Mutating a minibinder against the repressor Rex

The target is the redox-sensing transcriptional repressor Rex from Bacillota.

Target sequence: MKKYSISKQALQRLPSYLNYLNWAKRENVKNISSPTIASDLKLNEVQVRKDLAAISSTGGKPRLGYNVDTLISDIKVFLGYDETDKAVLIGAGQLGRALLSYNGYEDYGLEIVAAFDVDNAVVGKKFKGKPIYHIDMLDRVCKKNNIHIGIITVSAENAQEACDKLVECGILAIWNFAPCHLVVPDNILVQHENTAASLAFLSMHLREKMKNEK

Starting binder sequence: GIYLDGLTDDQEDVIAKIVIDGYLEADALLEAGLITQEQYDQMIREVSELQDALEAYYERKAQ

This is the structural model for those sequences.
Amino acid sequence: MKKYSISKQALQRLPSYLNYLNWAKRENVKNISSPTIASDLKLNEVQVRKDLAAISSTGGKPRLGYNVDTLISDIKVFLGYDETDKAVLIGAGQLGRALLSYNGYEDYGLEIVAAFDVDNAVVGKKFKGKPIYHIDMLDRVCKKNNIHIGIITVSAENAQEACDKLVECGILAIWNFAPCHLVVPDNILVQHENTAASLAFLSMHLREKMKNEK
Amino acid sequence: GIYLDGLTDDQEDVIAKIVIDGYLEADALLEAGLITQEQYDQMIREVSELQDALEAYYERKAQ
Repeated sequence: MKKYSISKQALQRLPSYLNYLNWAKRENVKNISSPTIASDLKLNEVQVRKDLAAISSTGGKPRLGYNVDTLISDIKVFLGYDETDKAVLIGAGQLGRALLSYNGYEDYGLEIVAAFDVDNAVVGKKFKGKPIYHIDMLDRVCKKNNIHIGIITVSAENAQEACDKLVECGILAIWNFAPCHLVVPDNILVQHENTAASLAFLSMHLREKMKNEK
Repeated sequence: GIYLDGLTDDQEDVIAKIVIDGYLEADALLEAGLITQEQYDQMIREVSELQDALEAYYERKAQ
């Protein structure tokens, strides 16, 4: 348990801080102030200061603010991201192989350890040391490695079947990249990626703005 | 062709993320009706060319 309790709302903001600070680190920002974070994230400055004070192991320094690397580490420890969860991936097509080789989710405590496919042309290959197994190996791999997170990158037509196999294999959380709704038991967490809806919303908003500027 | 060499681990991940986002963006634009099938196919070819270069780089690095 952390030294200080924080509100549910503060817990919900921590991943946003982490994503922002990882961006700042890539831009070689060494120290950052709570007012800057609040301004860039469009959050209340007093609230951001309280959140960071509750989680920071060193505290902010006058005029310097917070060390970015230290604050990232403190947030990761507080959220439990200092331990990695293992995930399996269903579908080794173009998107699946890209996800299999991408390590950036390790910053959020997630490691994709293997992919599964039915296509013998890809089964047996490795990408960045991560294997592609035949789907028939799914249950064995998940149980041997105590894996409870699954990622779906197959077509919408095949997504529900992939989902059902994952649940049967003991998967409790599903990250769905397929453009469809999944039917799951009540105890299964599903996160959908819905880029098309986001782009459609942005396009609609832009067209409305262009009309009003005439 | 694209030829990749001398990448840091962070640069590998940046390129992998560009590939991921490229496929997702192409799919979303086609589904939303904002591009034609021909434009979609061209986007997929460009993203897959970058992916092929990255995968070839991984193979060279592993040797």

All structures and binding effects described here are predicted by computation, and none has been measured.

What happens when the starting binder receives L54→F + Y58→L, both in its second helix? L54 has no steady contact with Rex, while Y58 rests against the target's S101 and K128.

Predicted binding is improved, and this variant becomes the parent, the design on which further mutations are made. The binder shifts position, with F54 grazing Rex S101 and L58 keeping the contact with K128. The two nonpolar side chains may fit better together, but neither mutation can be credited alone.

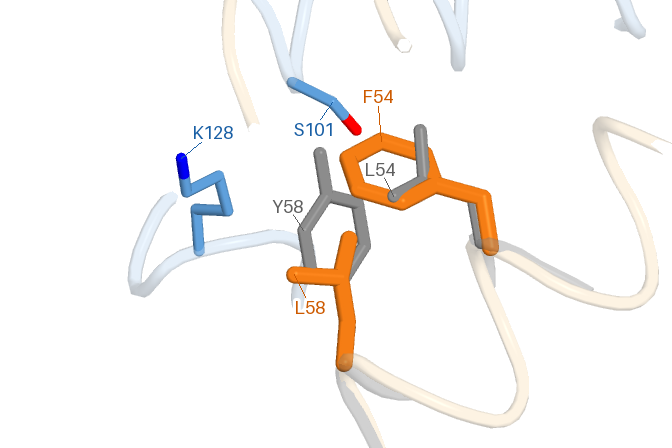
L54→F + Y58→L near Rex S101 and K128, with the old binder laid onto the new pose, old side chains gray, new ones orange and target residues blue. In every panel, a dashed line is a polar contact in that particular model; the discussion ignores those that don't recur across predictions.

How does the parent respond to D13→N + V47→I? D13, in the first helix, lies against Rex Y102 and N103 and hydrogen-bonds to the N103 backbone. V47, in the second, makes no lasting target contact.

The variant scores far below the parent. N13 keeps those contacts, and binder A16 and E55 gain packing against Rex S101 and R97 respectively, but the salt bridge from binder E12 to Rex K128 disappears. Removing a negative charge may loosen the hold on that lysine, though V47→I could also contribute.

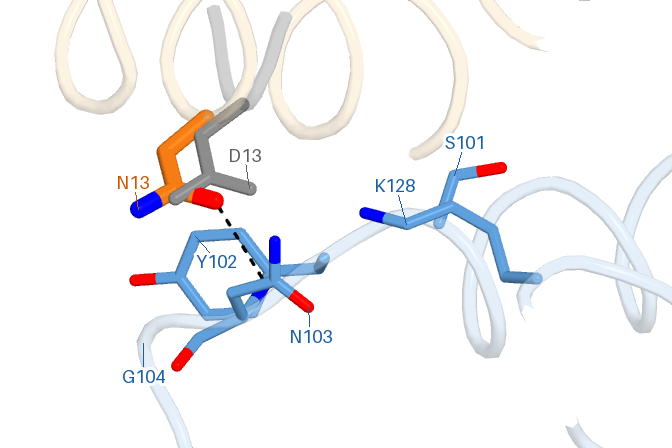
D13→N beside Rex Y102, N103 and K128.

What follows from V19→A, which shortens a first-helix side chain that sits against Rex A98?

This variant ranks lower. A19 only brushes A98, and the pose moves. Binder Q51 gives up its packing and backbone hydrogen bond with Rex Q94 and meets A98 instead, while binder S48 hydrogen-bonds to Q94 and Y23 reaches Rex L95. Valine probably fills space over the small target alanine, and the new contacts do not appear to compensate.

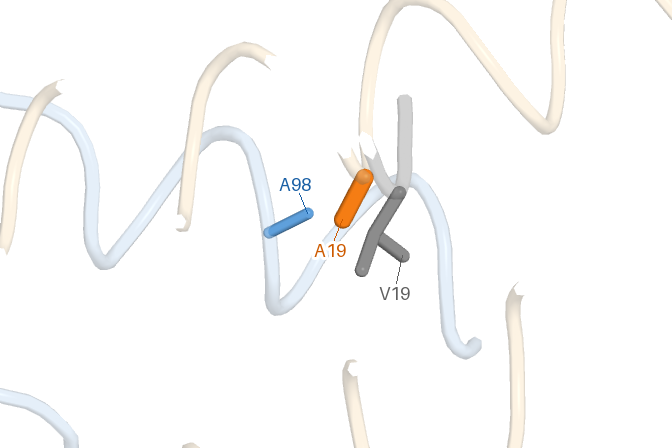
V19→A next to Rex A98.

Binder F54 touches Rex S101 only lightly. How does F54→N fare?

It is strongly disfavored by the calculation, which finds no reliable placement for the binder. So light a contact hardly explains this. Since both leucine and phenylalanine support a modelled complex, position 54 may need a hydrophobic group to hold the binder's helices together, a role that polar asparagine fills poorly.

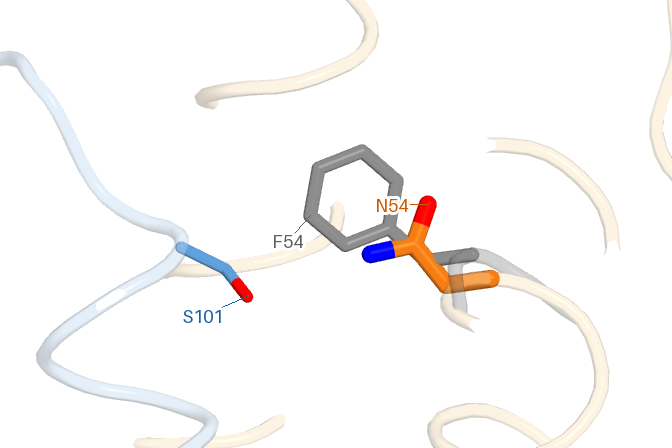
F54→N with Rex S101.

In the first helix, E12 forms a salt bridge with Rex K128. What is the effect of E12→D?

Predicted binding is reduced. D12 has no steady partner on the target, and binder L58 also loses touch with K128, although A16 and Y23 gain contacts with Rex S101 and L95 respectively. Aspartate keeps the charge but is one methylene shorter, so reach is the likely problem.

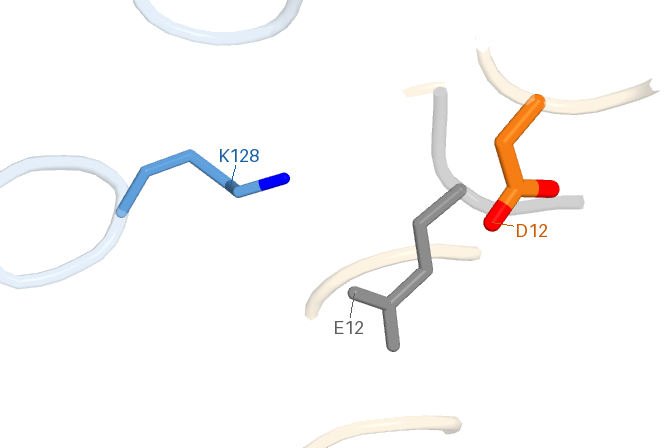
E12→D near Rex K128.

Where does Y23→T rank? This first-helix tyrosine both leans on Rex Q94 and hydrogen-bonds to it.

It ranks below the parent. T23 makes only glancing contact with Rex Q94 and L95, and binder Q51 loses its hydrogen bond to the Q94 backbone. Binder S48 picks up a hydrogen bond to Q94, and E55 settles against Rex R97. Threonine retains a hydroxyl but seems too short to replace one carried on an aromatic ring.

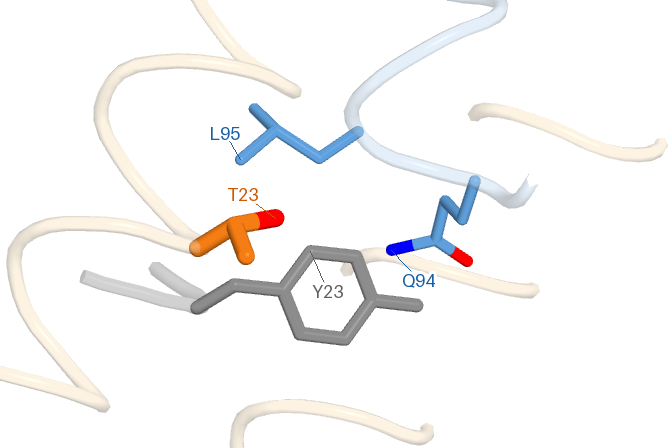
Y23→T beside Rex Q94 and L95.

E25 lies in the first helix and has no persistent contact with Rex. What does E25→F do?

The mutation is predicted to destabilize the complex greatly, and no trustworthy pose emerges. The contacts offer no explanation. The glutamate may matter through its charge or through an effect on the binder's own structure.

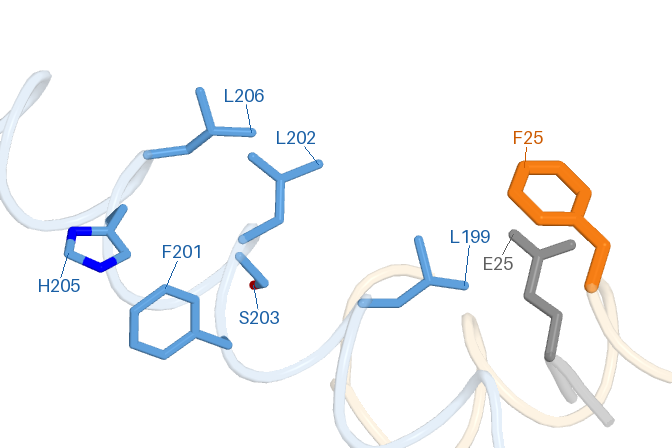
E25→F with Rex L199, F201, L202, S203, H205 and L206.

What comes of pairing two first-helix mutations, D13→N + I18→A? D13 contacts Rex Y102 and N103, including the N103 backbone, while I18 just grazes Rex H205.

The pair ranks far lower than the parent, and the binder's position becomes uncertain. D13→N is shared with an earlier disfavored variant, which casts suspicion on the lost charge, but this comparison cannot separate it from the loss of the isoleucine.

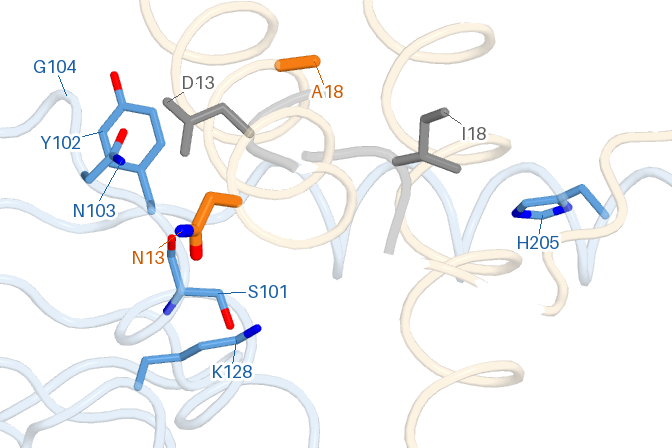
D13→N + I18→A with Rex Y102, N103, K128 and H205.

How does L24→F + E46→Q compare with the parent? There, first-helix L24 lightly touches Rex L95, and second-helix E46 has no regular target contact.

Predicted binding is sharply reduced, with no dependable pose to inspect. A rigid phenyl ring may be too bulky for the space that leucine occupies, although neutralizing E46 could also be responsible.

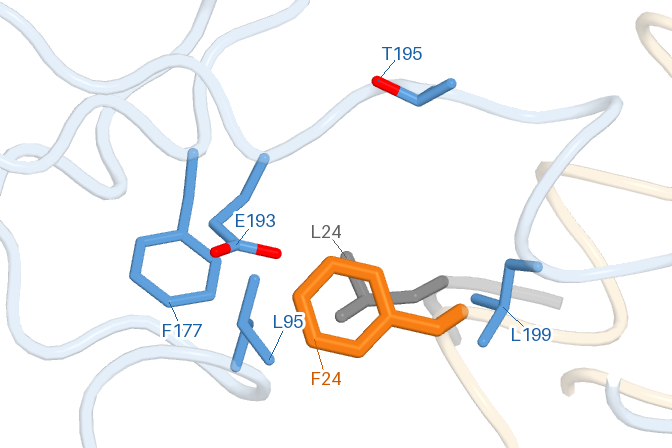
L24→F among Rex L95, F177, E193, T195 and L199.

Suppose the first helix carries D13→N + E25→Y, changing the aspartate that meets Rex Y102 and N103 and a glutamate with no steady target partner. What is the result?

The calculation heavily disfavors this variant and cannot place it with confidence. Two negative charges vanish together, and both positions have already figured in large predicted losses. Either mutation might suffice, so the cause stays unresolved.

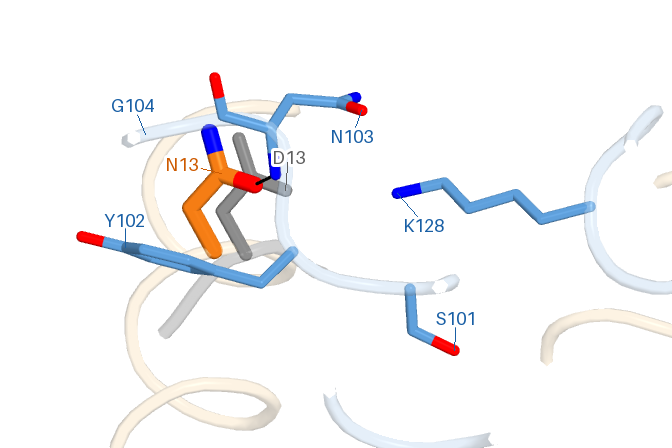
D13→N with Rex S101, Y102, N103, G104 and K128.

Near the end of the first helix, E31 makes no stable contact with Rex in the parent. What does E31→Q change?

The variant scores above the parent and replaces it. Q31 nestles against Rex A196. Glutamine has nearly the shape of glutamate without the charge, so it probably pays a smaller price for shedding water beside a nonpolar alanine.

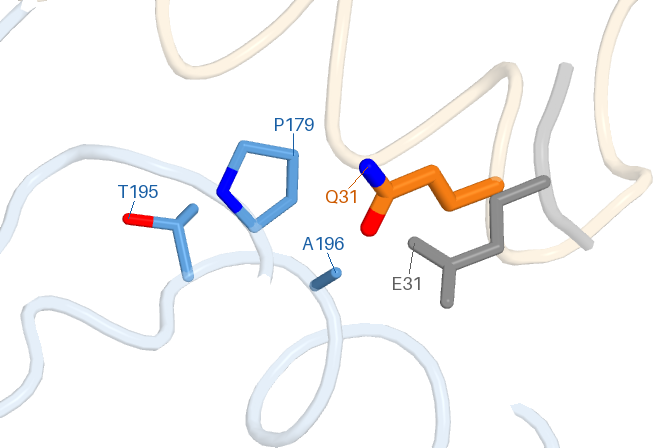
E31→Q near Rex P179, T195 and A196.

Neither Q11 nor V14, early in the first helix, is in steady contact with Rex. How does Q11→E + V14→A turn out?

It is favored by the calculation and becomes the parent. E11 and A14 make no steady target contacts either, so direct contacts do not account for the gain. Alanine suits a helix better than valine, and a negative charge near a helix's N-terminus is often stabilizing. Either effect might steady the segment that carries binder E12 and D13.

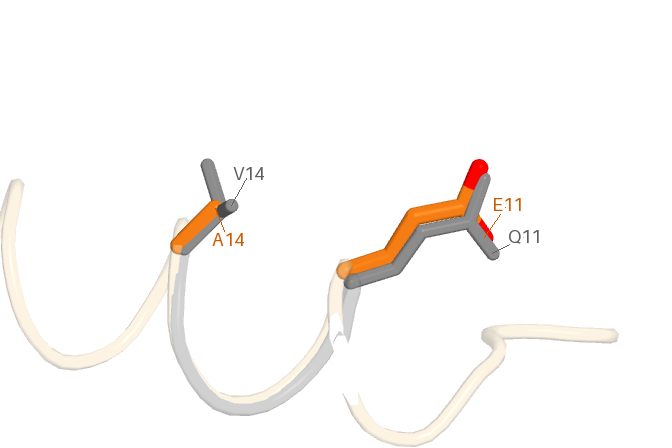
Q11→E + V14→A, with no Rex residue close enough to be drawn.

What about E25→S, which puts a small polar residue in the first helix? E25 still has no consistent contact with the target.

This variant ranks far below the parent. S25 skims Rex T195, while binder E12 and D13 both lose the salt bridges they make with Rex K128 in this parent, and E55 stops packing against Rex R97. Bulk alone therefore cannot explain the results at position 25. Losing the glutamate seems to matter, though its link to those distant contacts is unclear.

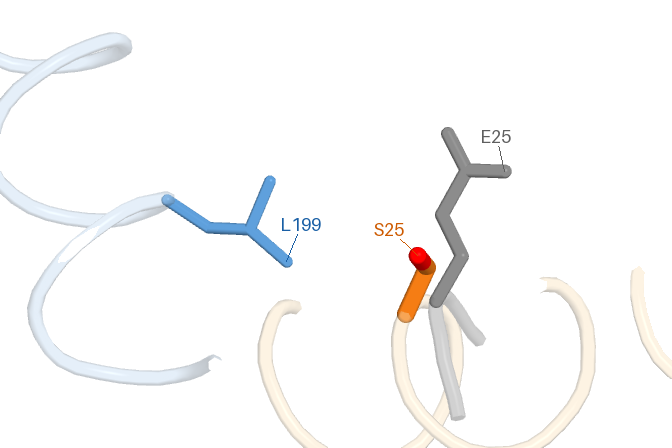
E25→S near Rex L199.

What does I18→A do on its own? In the current parent, this first-helix isoleucine has no steady contact with Rex.

Predicted binding is essentially unchanged, and the parent is kept. A18 likewise stays off the target, while binder I20 gains a contact with Rex L95. This tolerance points toward D13→N as the costly part of the earlier D13→N + I18→A variant, although the parent has changed since then.

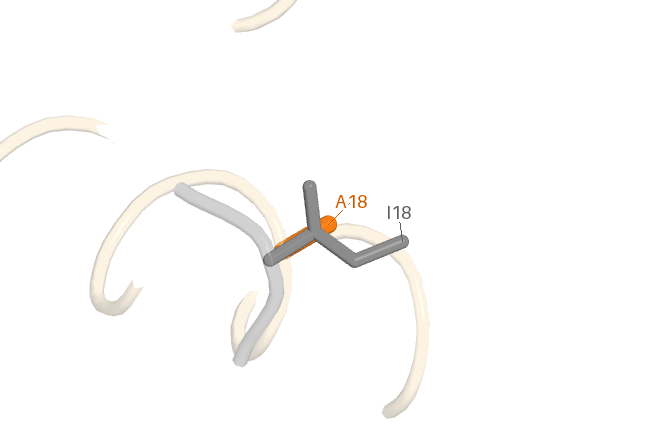
I18→A, with no Rex residue near enough to appear.

How does the binder fare with E25→G, which removes the side chain of a first-helix residue that has no lasting contact with Rex?

It scores below the parent, with G25 making faint contact with Rex L199. Glycine is usually worse for a helix than serine, yet it costs less here, so helix stability is unlikely to be the whole explanation. Every replacement tried at this position removes a negative charge, which is a plausible but unproven common cause.

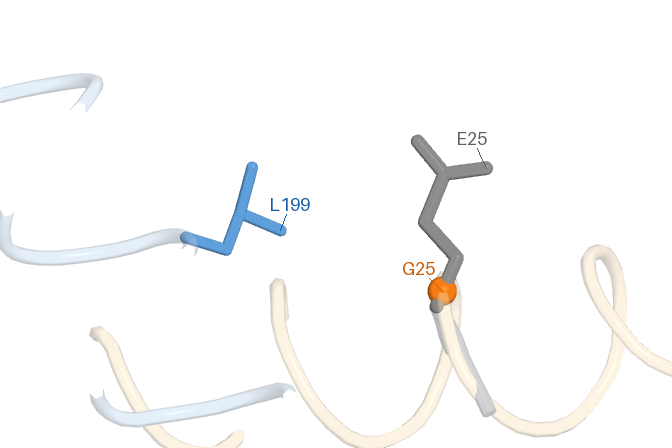
E25→G beside Rex L199.

The best design overall carries Q11→E + V14→A + E31→Q + L54→F + Y58→L. It ranks far higher than the starting binder, and its interface is predicted with confidence.

Final binder sequence: GIYLDGLTDDEEDAIAKIVIDGYLEADALLQAGLITQEQYDQMIREVSELQDAFEAYLERKAQ

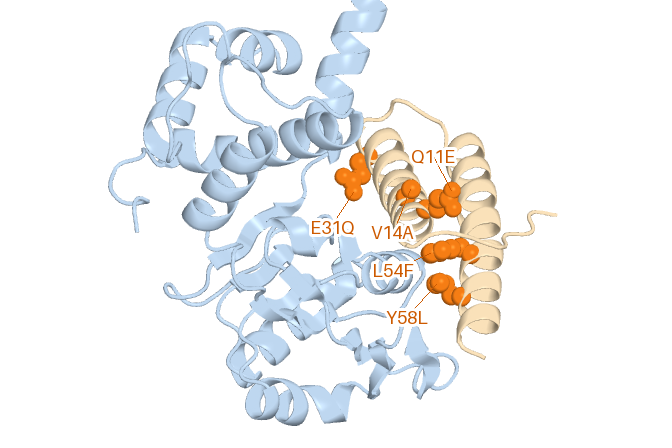
The whole final complex, with Rex pale blue, the binder pale orange and the side chains that differ from the start as orange spheres.

The predictions favor a binder whose first helix lays a largely nonpolar face on Rex. Binder A16, K17, V19 and I20 cover the target's A98, L99, S101 and Y102, with valine preferred to alanine at 19. Further along, L24 meets Rex F177, while A28, L29, Q31, A32 and the loop residue L34 follow the target helix from T195 to S203. Neutral glutamine is preferred to glutamate at 31. In the second helix, the hydrophobic pair F54 and L58 is favored.

Around that face, the modelled complex relies on polar groups with suitable charge and reach. Binder E12 and D13 pair with Rex K128, and D13 also hydrogen-bonds to the backbone of Rex N103. Binder Y23 and Q51 hydrogen-bond to Rex Q94, and E55 forms a salt bridge with Rex R97 while resting against F127. Away from direct contact, the predictions favor keeping E25 and adopting E11 together with A14. They argue against shortening the side chains at 12, 19 or 23 and against asparagine at 54. D13→N and L24→F also look best avoided, though both were tested only alongside other mutations.